Sequence changes in a minibinder against an archaeal HTH OST-type domain

The target is an HTH OST-type domain-containing protein from a Candidatus Bathyarchaeota archaeon, possibly just one domain of the full protein. The site is mostly helical, with connecting loops, and mixes aromatic and aliphatic side chains with polar and charged ones. The binder has 72 residues and three helices.

Target sequence: MIGAYAIQAALADGATSTFLSYQRAVQPALPSAPSFEELQRATFRDMVKEAYKALKAEGVKDRQMCDGQIFMWLHDAYGFKASRADFKRMLIRAAEEDPEIQVSRDRSGILYVKVRSR

Starting binder: SEEVPLTPETLTAVWRVIKLEGIELPEEIRRAFLRMMSGDLESPENAERNRRTLEALIEIVAEHLRRKAAAA

A model of the two together, with the target as the first chain:
């Protein structure tokens, strides 16, 4: 009863209408929204930073902070799925988009991630 | 009825309202939102979880907006 109660209480009467009414009311006053793709890429950058920070807190060293380590952390934490080729492209793009994210590649093509907080 | 569809447009709208209002999500809900945003919205294996996540987000936003309105 208690656990199921919390899930069923997630959507009270009128919640949808309240959200939709507000969203329409503020839409004209807001600056341009990012596209959904831009939002997904921003989400990925945040997740990479979270993974890096968590792995560093767990004692993972810079020489171990490879694309495989980041991927496994994201898979374990978020159920993240991607081919390794796609994941590498996403990391390279993330580094291009955010100066706090640095990616380097060794001779074998393994990517290493470093996140700087300025 | 007025069920909010699970679409890119809806998710972007929810995110904008959360950012505009400075809503701080409970950690469990924040992680569920990021998982939904990073994953395949159309995957049948995730559909129920994504629906529940969207509904939780709408409830949090709606409650915030009701409290803000009552305080004014």
């Amino acid at each position: 009863m208690i656990g199921a109660y919390a899930i069923q209480a997630a959507l009270a009467d009128g919640a949808t209408s309240t959200f939709l009414s507000y969203q329409r009311a503020v839409q004209p006053a807001l600056p341009s929204a990012p596209s959904f793709e831009e939002l997904q890429r921003a989400t990925f950058r945040d997740m990479v930073k979270e993974a890096y920070k968590a792995l560093k807190a767990e004692g993972v060293k810079d020489r171990q902070m490879c694309d495989g380590q980041i991927f496994m952390w994201l898979h374990d934490a978020y159920g993240f799925k991607a081919s390794r080729a796609d994941f590498k492209r996403m990391l390279i793009r993330a580094a291009e988009e955010d100066p706090e994210i640095q990616v380097s590649r060794d001779r074998s093509g393994i990517l290493y991630v470093k996140v700087r907080s300025r | 009825s007025e069920e909010v569809p699970l679409t890119p447009e809806t998710l972007t709208a929810v995110w904008r309202v959360i950012k505009l209002e400075g809503i701080e999500l409970p950690e469990e809900i924040r992680r569920a939102f990021l998982r939904m945003m990073s994953g395949d919205l159309e995957s049948p294996e995730n559909a129920e979880r994504n629906r529940r996540t969207l509904e939780a987000l709408i409830e949090i936003v709606a409650e915030h907006l009701r409290r803000k309105a009552a305080a004014a």

All structures and all effects of sequence changes described here are computed, and none is measured. Each round makes one or more replacements in the parent, the best binder so far, and is judged against it.

Round 1 tries L65I in the binder's third helix. Predicted effect on affinity: none. Isoleucine lies against target Thr18 and Tyr22 just as leucine does, so moving the branch point of this nonpolar side chain seems to matter little. The parent stays.

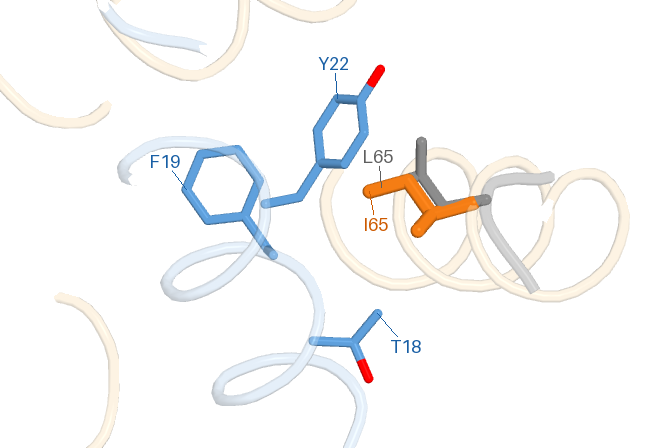
L65I beside target Thr18, Phe19 and Tyr22, with the old side chain gray, the new one orange and target residues blue. Here and below, any dashes link polar atoms that lie close in one sampled model; the text counts only contacts that most of the models share.

Round 2 makes S38D in the second helix, and the predicted effect on binding is neutral. Aspartate keeps serine's contacts with target Met47 and Phe80. Its charge finds no salt bridge beside these nonpolar residues, and the replacement is not kept.

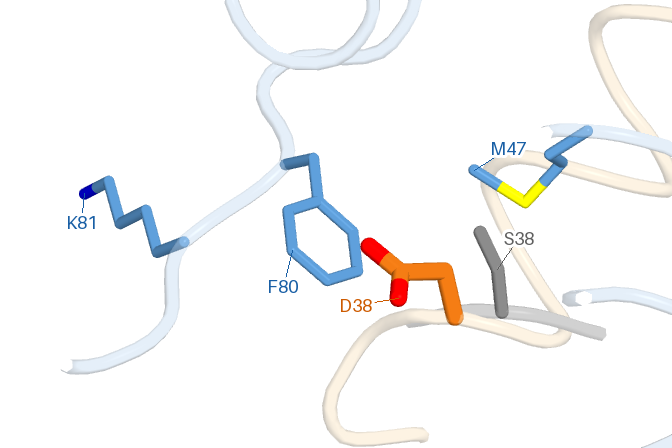
S38D with target Met47, Phe80 and Lys81.

Round 3 pairs R30Q with M37K, and there is reason to expect much weaker binding. In the parent, binder Arg30 forms a salt bridge with target Glu50, while binder Met37 rests against target Phe36, Leu39 and Thr43. The variant cannot be placed reliably, so its contacts are unknown. Losing a charge pair and putting lysine against a nonpolar patch could each be costly. Both replacements are dropped.

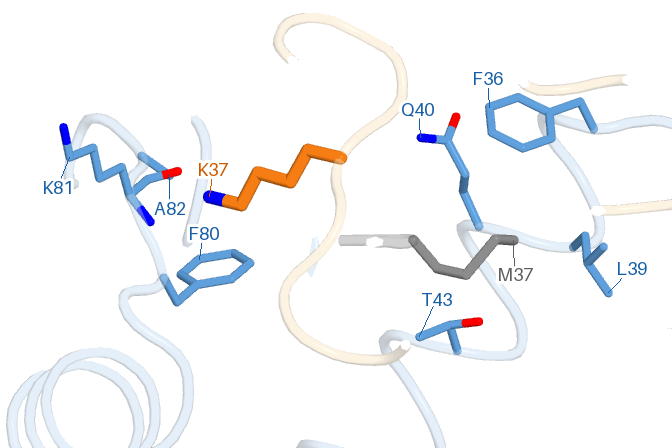
M37K, with the variant laid onto the earlier design's pose, near target Phe36, Leu39, Gln40 and Thr43.

Given R35L and A62I in round 4, the model would expect essentially unaltered binding. Binder Leu35, in the second helix, keeps arginine's contact with target Tyr78 but cannot hydrogen bond to the backbone of Ala77 and Tyr78. Binder Ile62, in the third, adds target Phe19 to alanine's contacts with Ala15 and Thr18. The changes may offset each other or both be minor. The parent stays.

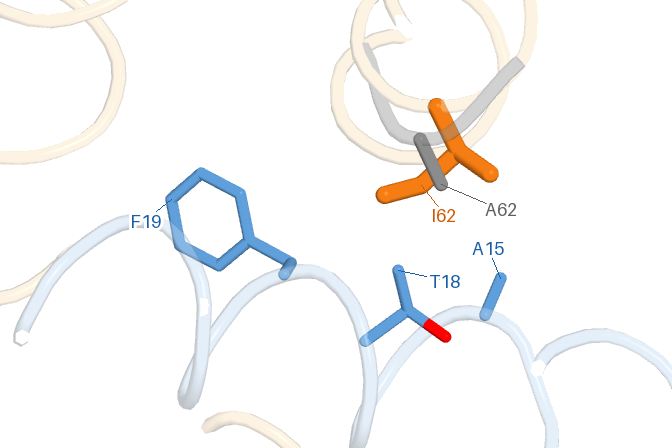
A62I with target Ala15, Thr18 and Phe19.

The round 5 variant, A62Y, shows no predicted change in affinity. Tyrosine still touches target Ala15 and Thr18, reaches Leu11 and Gly14, and hydrogen bonds to the Leu11 backbone. Position 62 appears to have room for a ring without rewarding it, and alanine is retained.

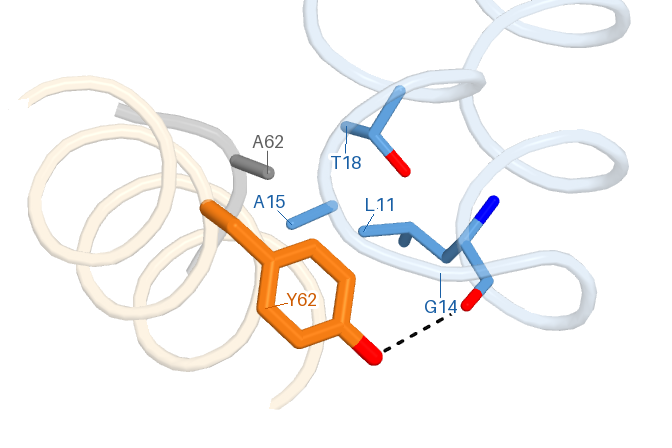
A62Y with target Leu11, Gly14, Ala15 and Thr18.

Round 6 tries R31Q in the second helix. Predicted effect on affinity: detrimental. Glutamine keeps contact with target Tyr78 and hydrogen bonds to it, but loses arginine's salt bridge to target Glu50. Binder Leu41 also leaves target Phe36. In this parent, a shorter, neutral amide seems a poor substitute for arginine, which stays.

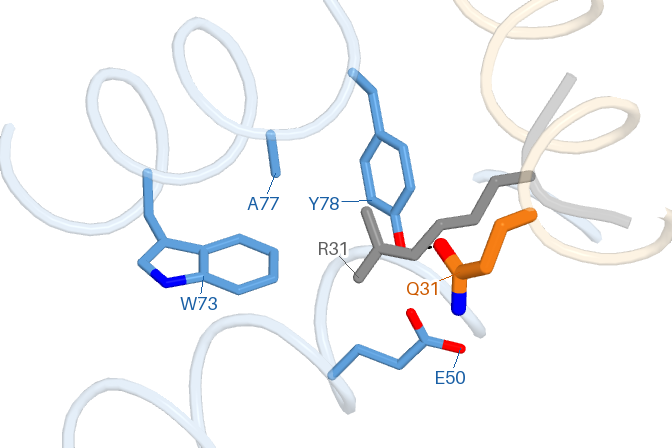
R31Q with target Glu50, Trp73, Ala77 and Tyr78.

Round 7 combines V4L and F33Y, and the predicted effect on binding is favorable. In the binder's N-terminal loop, Val4 touches only target Thr16, whereas the longer leucine also reaches Phe19 and Leu20. In the second helix, Phe33 has no stable contact and tyrosine merely grazes target Thr43. The added nonpolar packing at position 4 is the likelier explanation, although neither replacement is tested alone. Both enter the new parent.

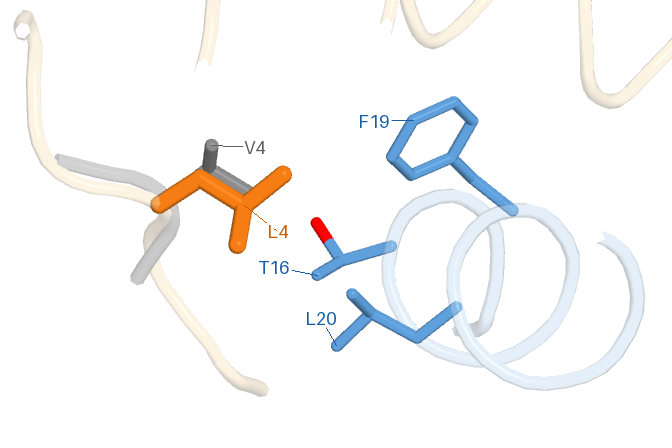
V4L with target Thr16, Phe19 and Leu20.

Round 8 makes R16E and I58T, with reason to expect far weaker binding. Binder Arg16, in the first helix, lies along target Leu30, Pro31 and Ala33 and hydrogen bonds to the Pro31 backbone. Glutamate, which cannot donate that bond, loses Pro31 altogether. In the third helix, the smaller, more polar Thr58 keeps target Ala15 but loses Leu11, and the neighboring binder residues Glu55 and Glu59 lose contacts too. Either replacement could be responsible, and neither is kept.

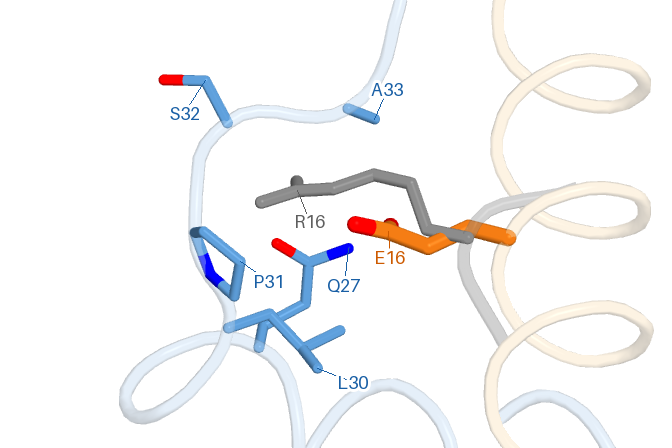
R16E with target Gln27, Leu30, Pro31, Ser32 and Ala33.

Given L34Y in round 9, the model would expect improved binding. This second-helix position contacts target Thr43, Met47 and Tyr78 before and after, but an aromatic ring plausibly covers them more fully. Binder Tyr33 now hydrogen bonds to target Thr43, and binder Glu27 is no longer close to the like charge of target Glu50, so some benefit may be indirect. The variant becomes the parent.

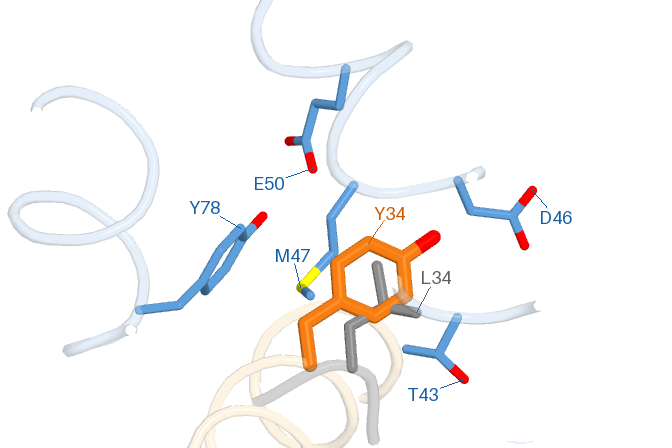
L34Y with target Thr43, Met47, Glu50 and Tyr78.

The round 10 variant, T12Y with L20F, shows a large predicted loss in affinity. Both replacements put rings on the first helix. Position 12 trades target Phe36 for Ala33 and Pro34, while position 20 keeps target Val26 and Leu30 but trades Tyr22 for Ala29. The added bulk may keep the helix from settling against the two target aromatics, though the contacts do not show which replacement matters more. Both are discarded.

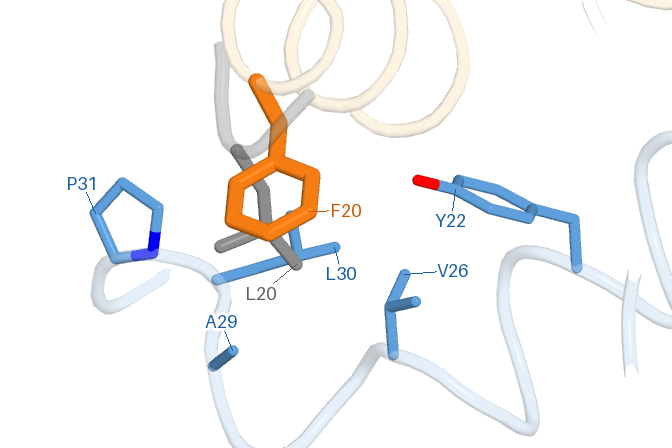
L20F with target Tyr22, Val26, Ala29 and Leu30.

Round 11 brings together T12V, S38A and L65A. Predicted effect on affinity: beneficial. Valine, a nonpolar match for threonine's shape, keeps target Phe36 and adds Ala33 and Pro34. Binder Ala38 retains target Phe80 but loses Tyr78, and binder Ala65 retains target Tyr22 but loses Thr18. Binder Lys68 gains a hydrogen bond to target Tyr22, while binder Tyr33 loses its bond to Thr43. Valine's fit is an appealing explanation, but the gain belongs to the three together, and all are carried forward.

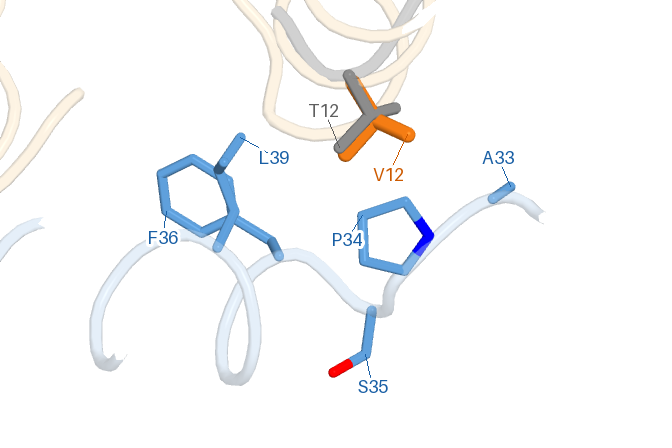
T12V with target Ala33, Pro34 and Phe36.

Round 12 makes E3I, R31Y and A38S, and the predicted effect on binding is neutral. Binder position 3 goes from brushing target Thr16 to having no stable contact. Binder Arg31, which in this parent has no salt bridge to lose, gives way to a tyrosine that keeps target Tyr78 and hydrogen bonds to the Ala77 backbone. Binder Ser38 touches target Tyr78 as well as Phe80. The return of serine suggests that alanine there is not essential. The parent stays.

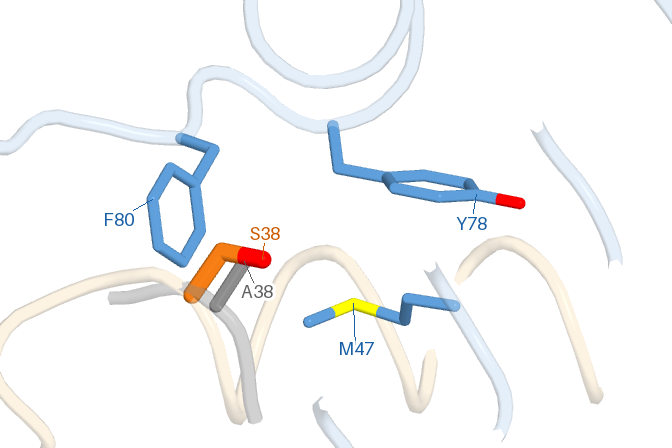
A38S with target Met47, Tyr78 and Phe80.

Round 13 pairs L11R with R30Q, and there is reason to expect much weaker binding. Binder Arg11 still touches target Phe36 but brings a charge to a nonpolar contact, and along the same helix binder Arg16 loses target Pro31. Binder Gln30 gives up the salt bridge with target Glu50 and finds no lasting partner. R30Q is shared with round 3, which makes it a suspect, but both times it has a potentially harmful companion. Neither replacement is kept.

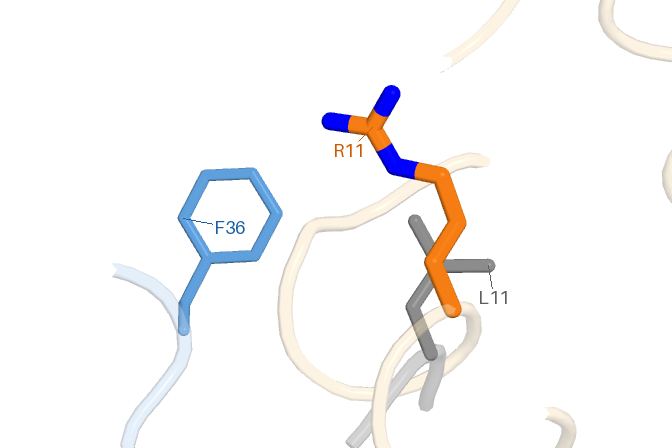
L11R with target Phe36.

Given E3R in round 14, the model would expect unaltered binding. Glutamate only skims target Thr16, and arginine makes no stable contact. This loop position probably faces mostly solvent, where reversing a charge matters little. The parent is unchanged.

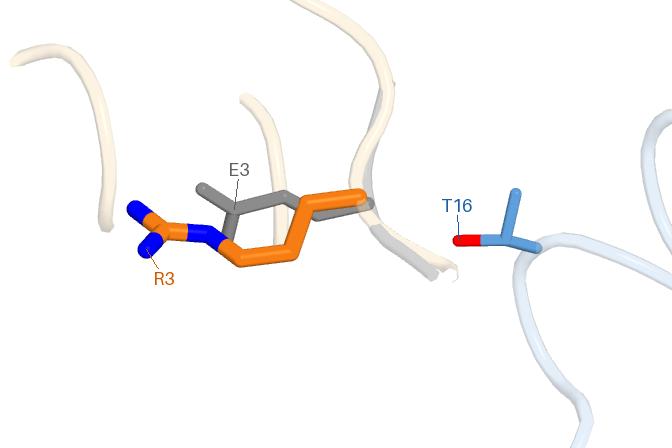
E3R with target Thr16.

The round 15 variant, R35N with R66F, shows a predicted loss in affinity. The short Asn35 nearly loses the contact that arginine makes with target Tyr78. In the third helix, Arg66 lightly touches the target around Ala12 to Thr18, whereas phenylalanine settles against Ile7 and Leu11. Meanwhile binder Glu55 and Ile58 lose target Leu11, and binder Ala32 loses Ile7. The ring may displace existing packing instead of adding to it, though asparagine could equally be at fault. Both are dropped.

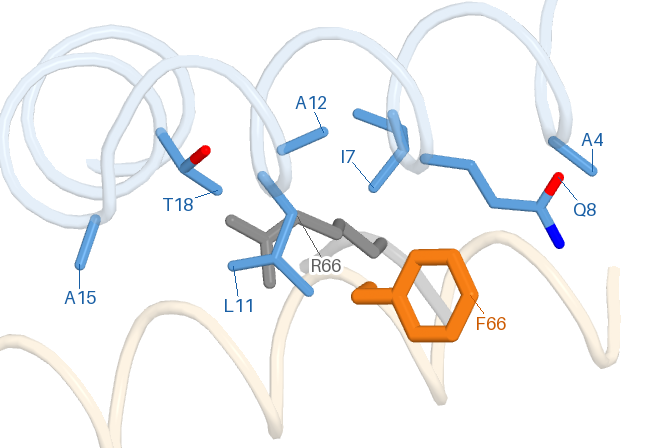
R66F with target Ile7, Leu11, Ala12, Ala15 and Thr18.

Round 16 makes L11I, W15M and K68A. Predicted effect on affinity: none. In the first helix, isoleucine keeps leucine's contact with target Phe36, and methionine keeps tryptophan's contact with Leu39 but loses Pro34. Binder Ala68 gives up the hydrogen bond to target Tyr22, while binder His64 gains contact with that ring. Conserved nonpolar character may explain the tolerance, and the lysine bond looks dispensable in this combination. The parent stays.

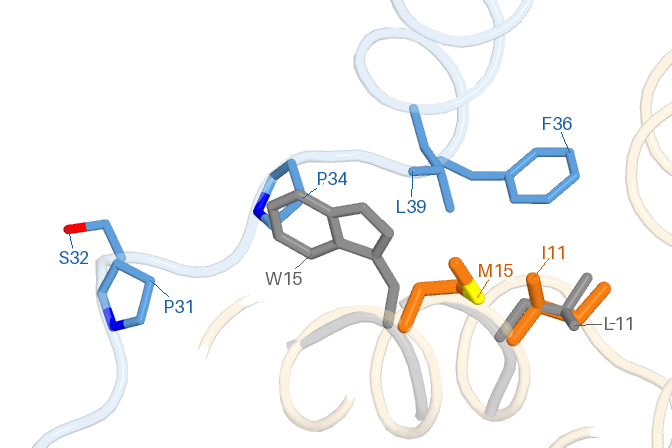
W15M and L11I with target Pro34, Phe36 and Leu39.

The best design overall is the round 11 variant, which carries V4L, T12V, F33Y, L34Y, S38A and L65A. Its interface is confidently modelled, and it is predicted to bind far better than the starting binder.

Final binder: SEELPLTPETLVAVWRVIKLEGIELPEEIRRAYYRMMAGDLESPENAERNRRTLEALIEIVAEHARRKAAAA

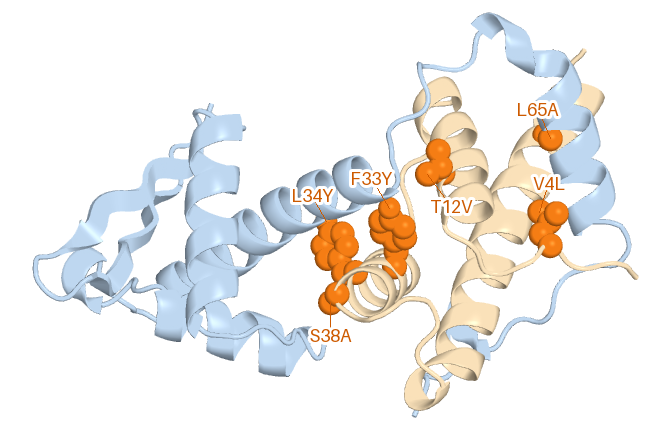
The whole final complex, with the target pale blue, the binder pale orange and side chains that differ from the start as orange spheres.

For this target, the predictions favor broad nonpolar packing with a few well-placed polar groups. Binder Leu11, Val12, Trp15 and Met37 cover the patch around target Pro34, Phe36 and Leu39, where isoleucine at 11 and methionine at 15 also appear acceptable. Binder Leu4, Val14 and Val17 meet target Phe19, Leu20 lies on target Val26 and Leu30, and Ile58 on target Leu11 and Ala15. Tyrosine at binder position 34, against target Thr43, Met47 and Tyr78, is the only improvement shown in isolation. The polar contacts that seem worth keeping are binder Arg30 with target Glu50 and binder Arg16 with the target Pro31 backbone. Positions 31 and 35 appear to suit long or bulky side chains against target Tyr78, while 3, 38, 62 and 65 tolerate variety.

The predictions disfavor glutamine at binder position 31. With less certainty, because these were tried only in pairs, they also disfavor positive charge at 11 or 37, rings at 12, 20 or 66, glutamate at 16, and shorter polar side chains at 30, 35 or 58. Extra contacts alone do not ensure a predicted gain, and the designs that fare best extend nonpolar packing while keeping the main existing contacts.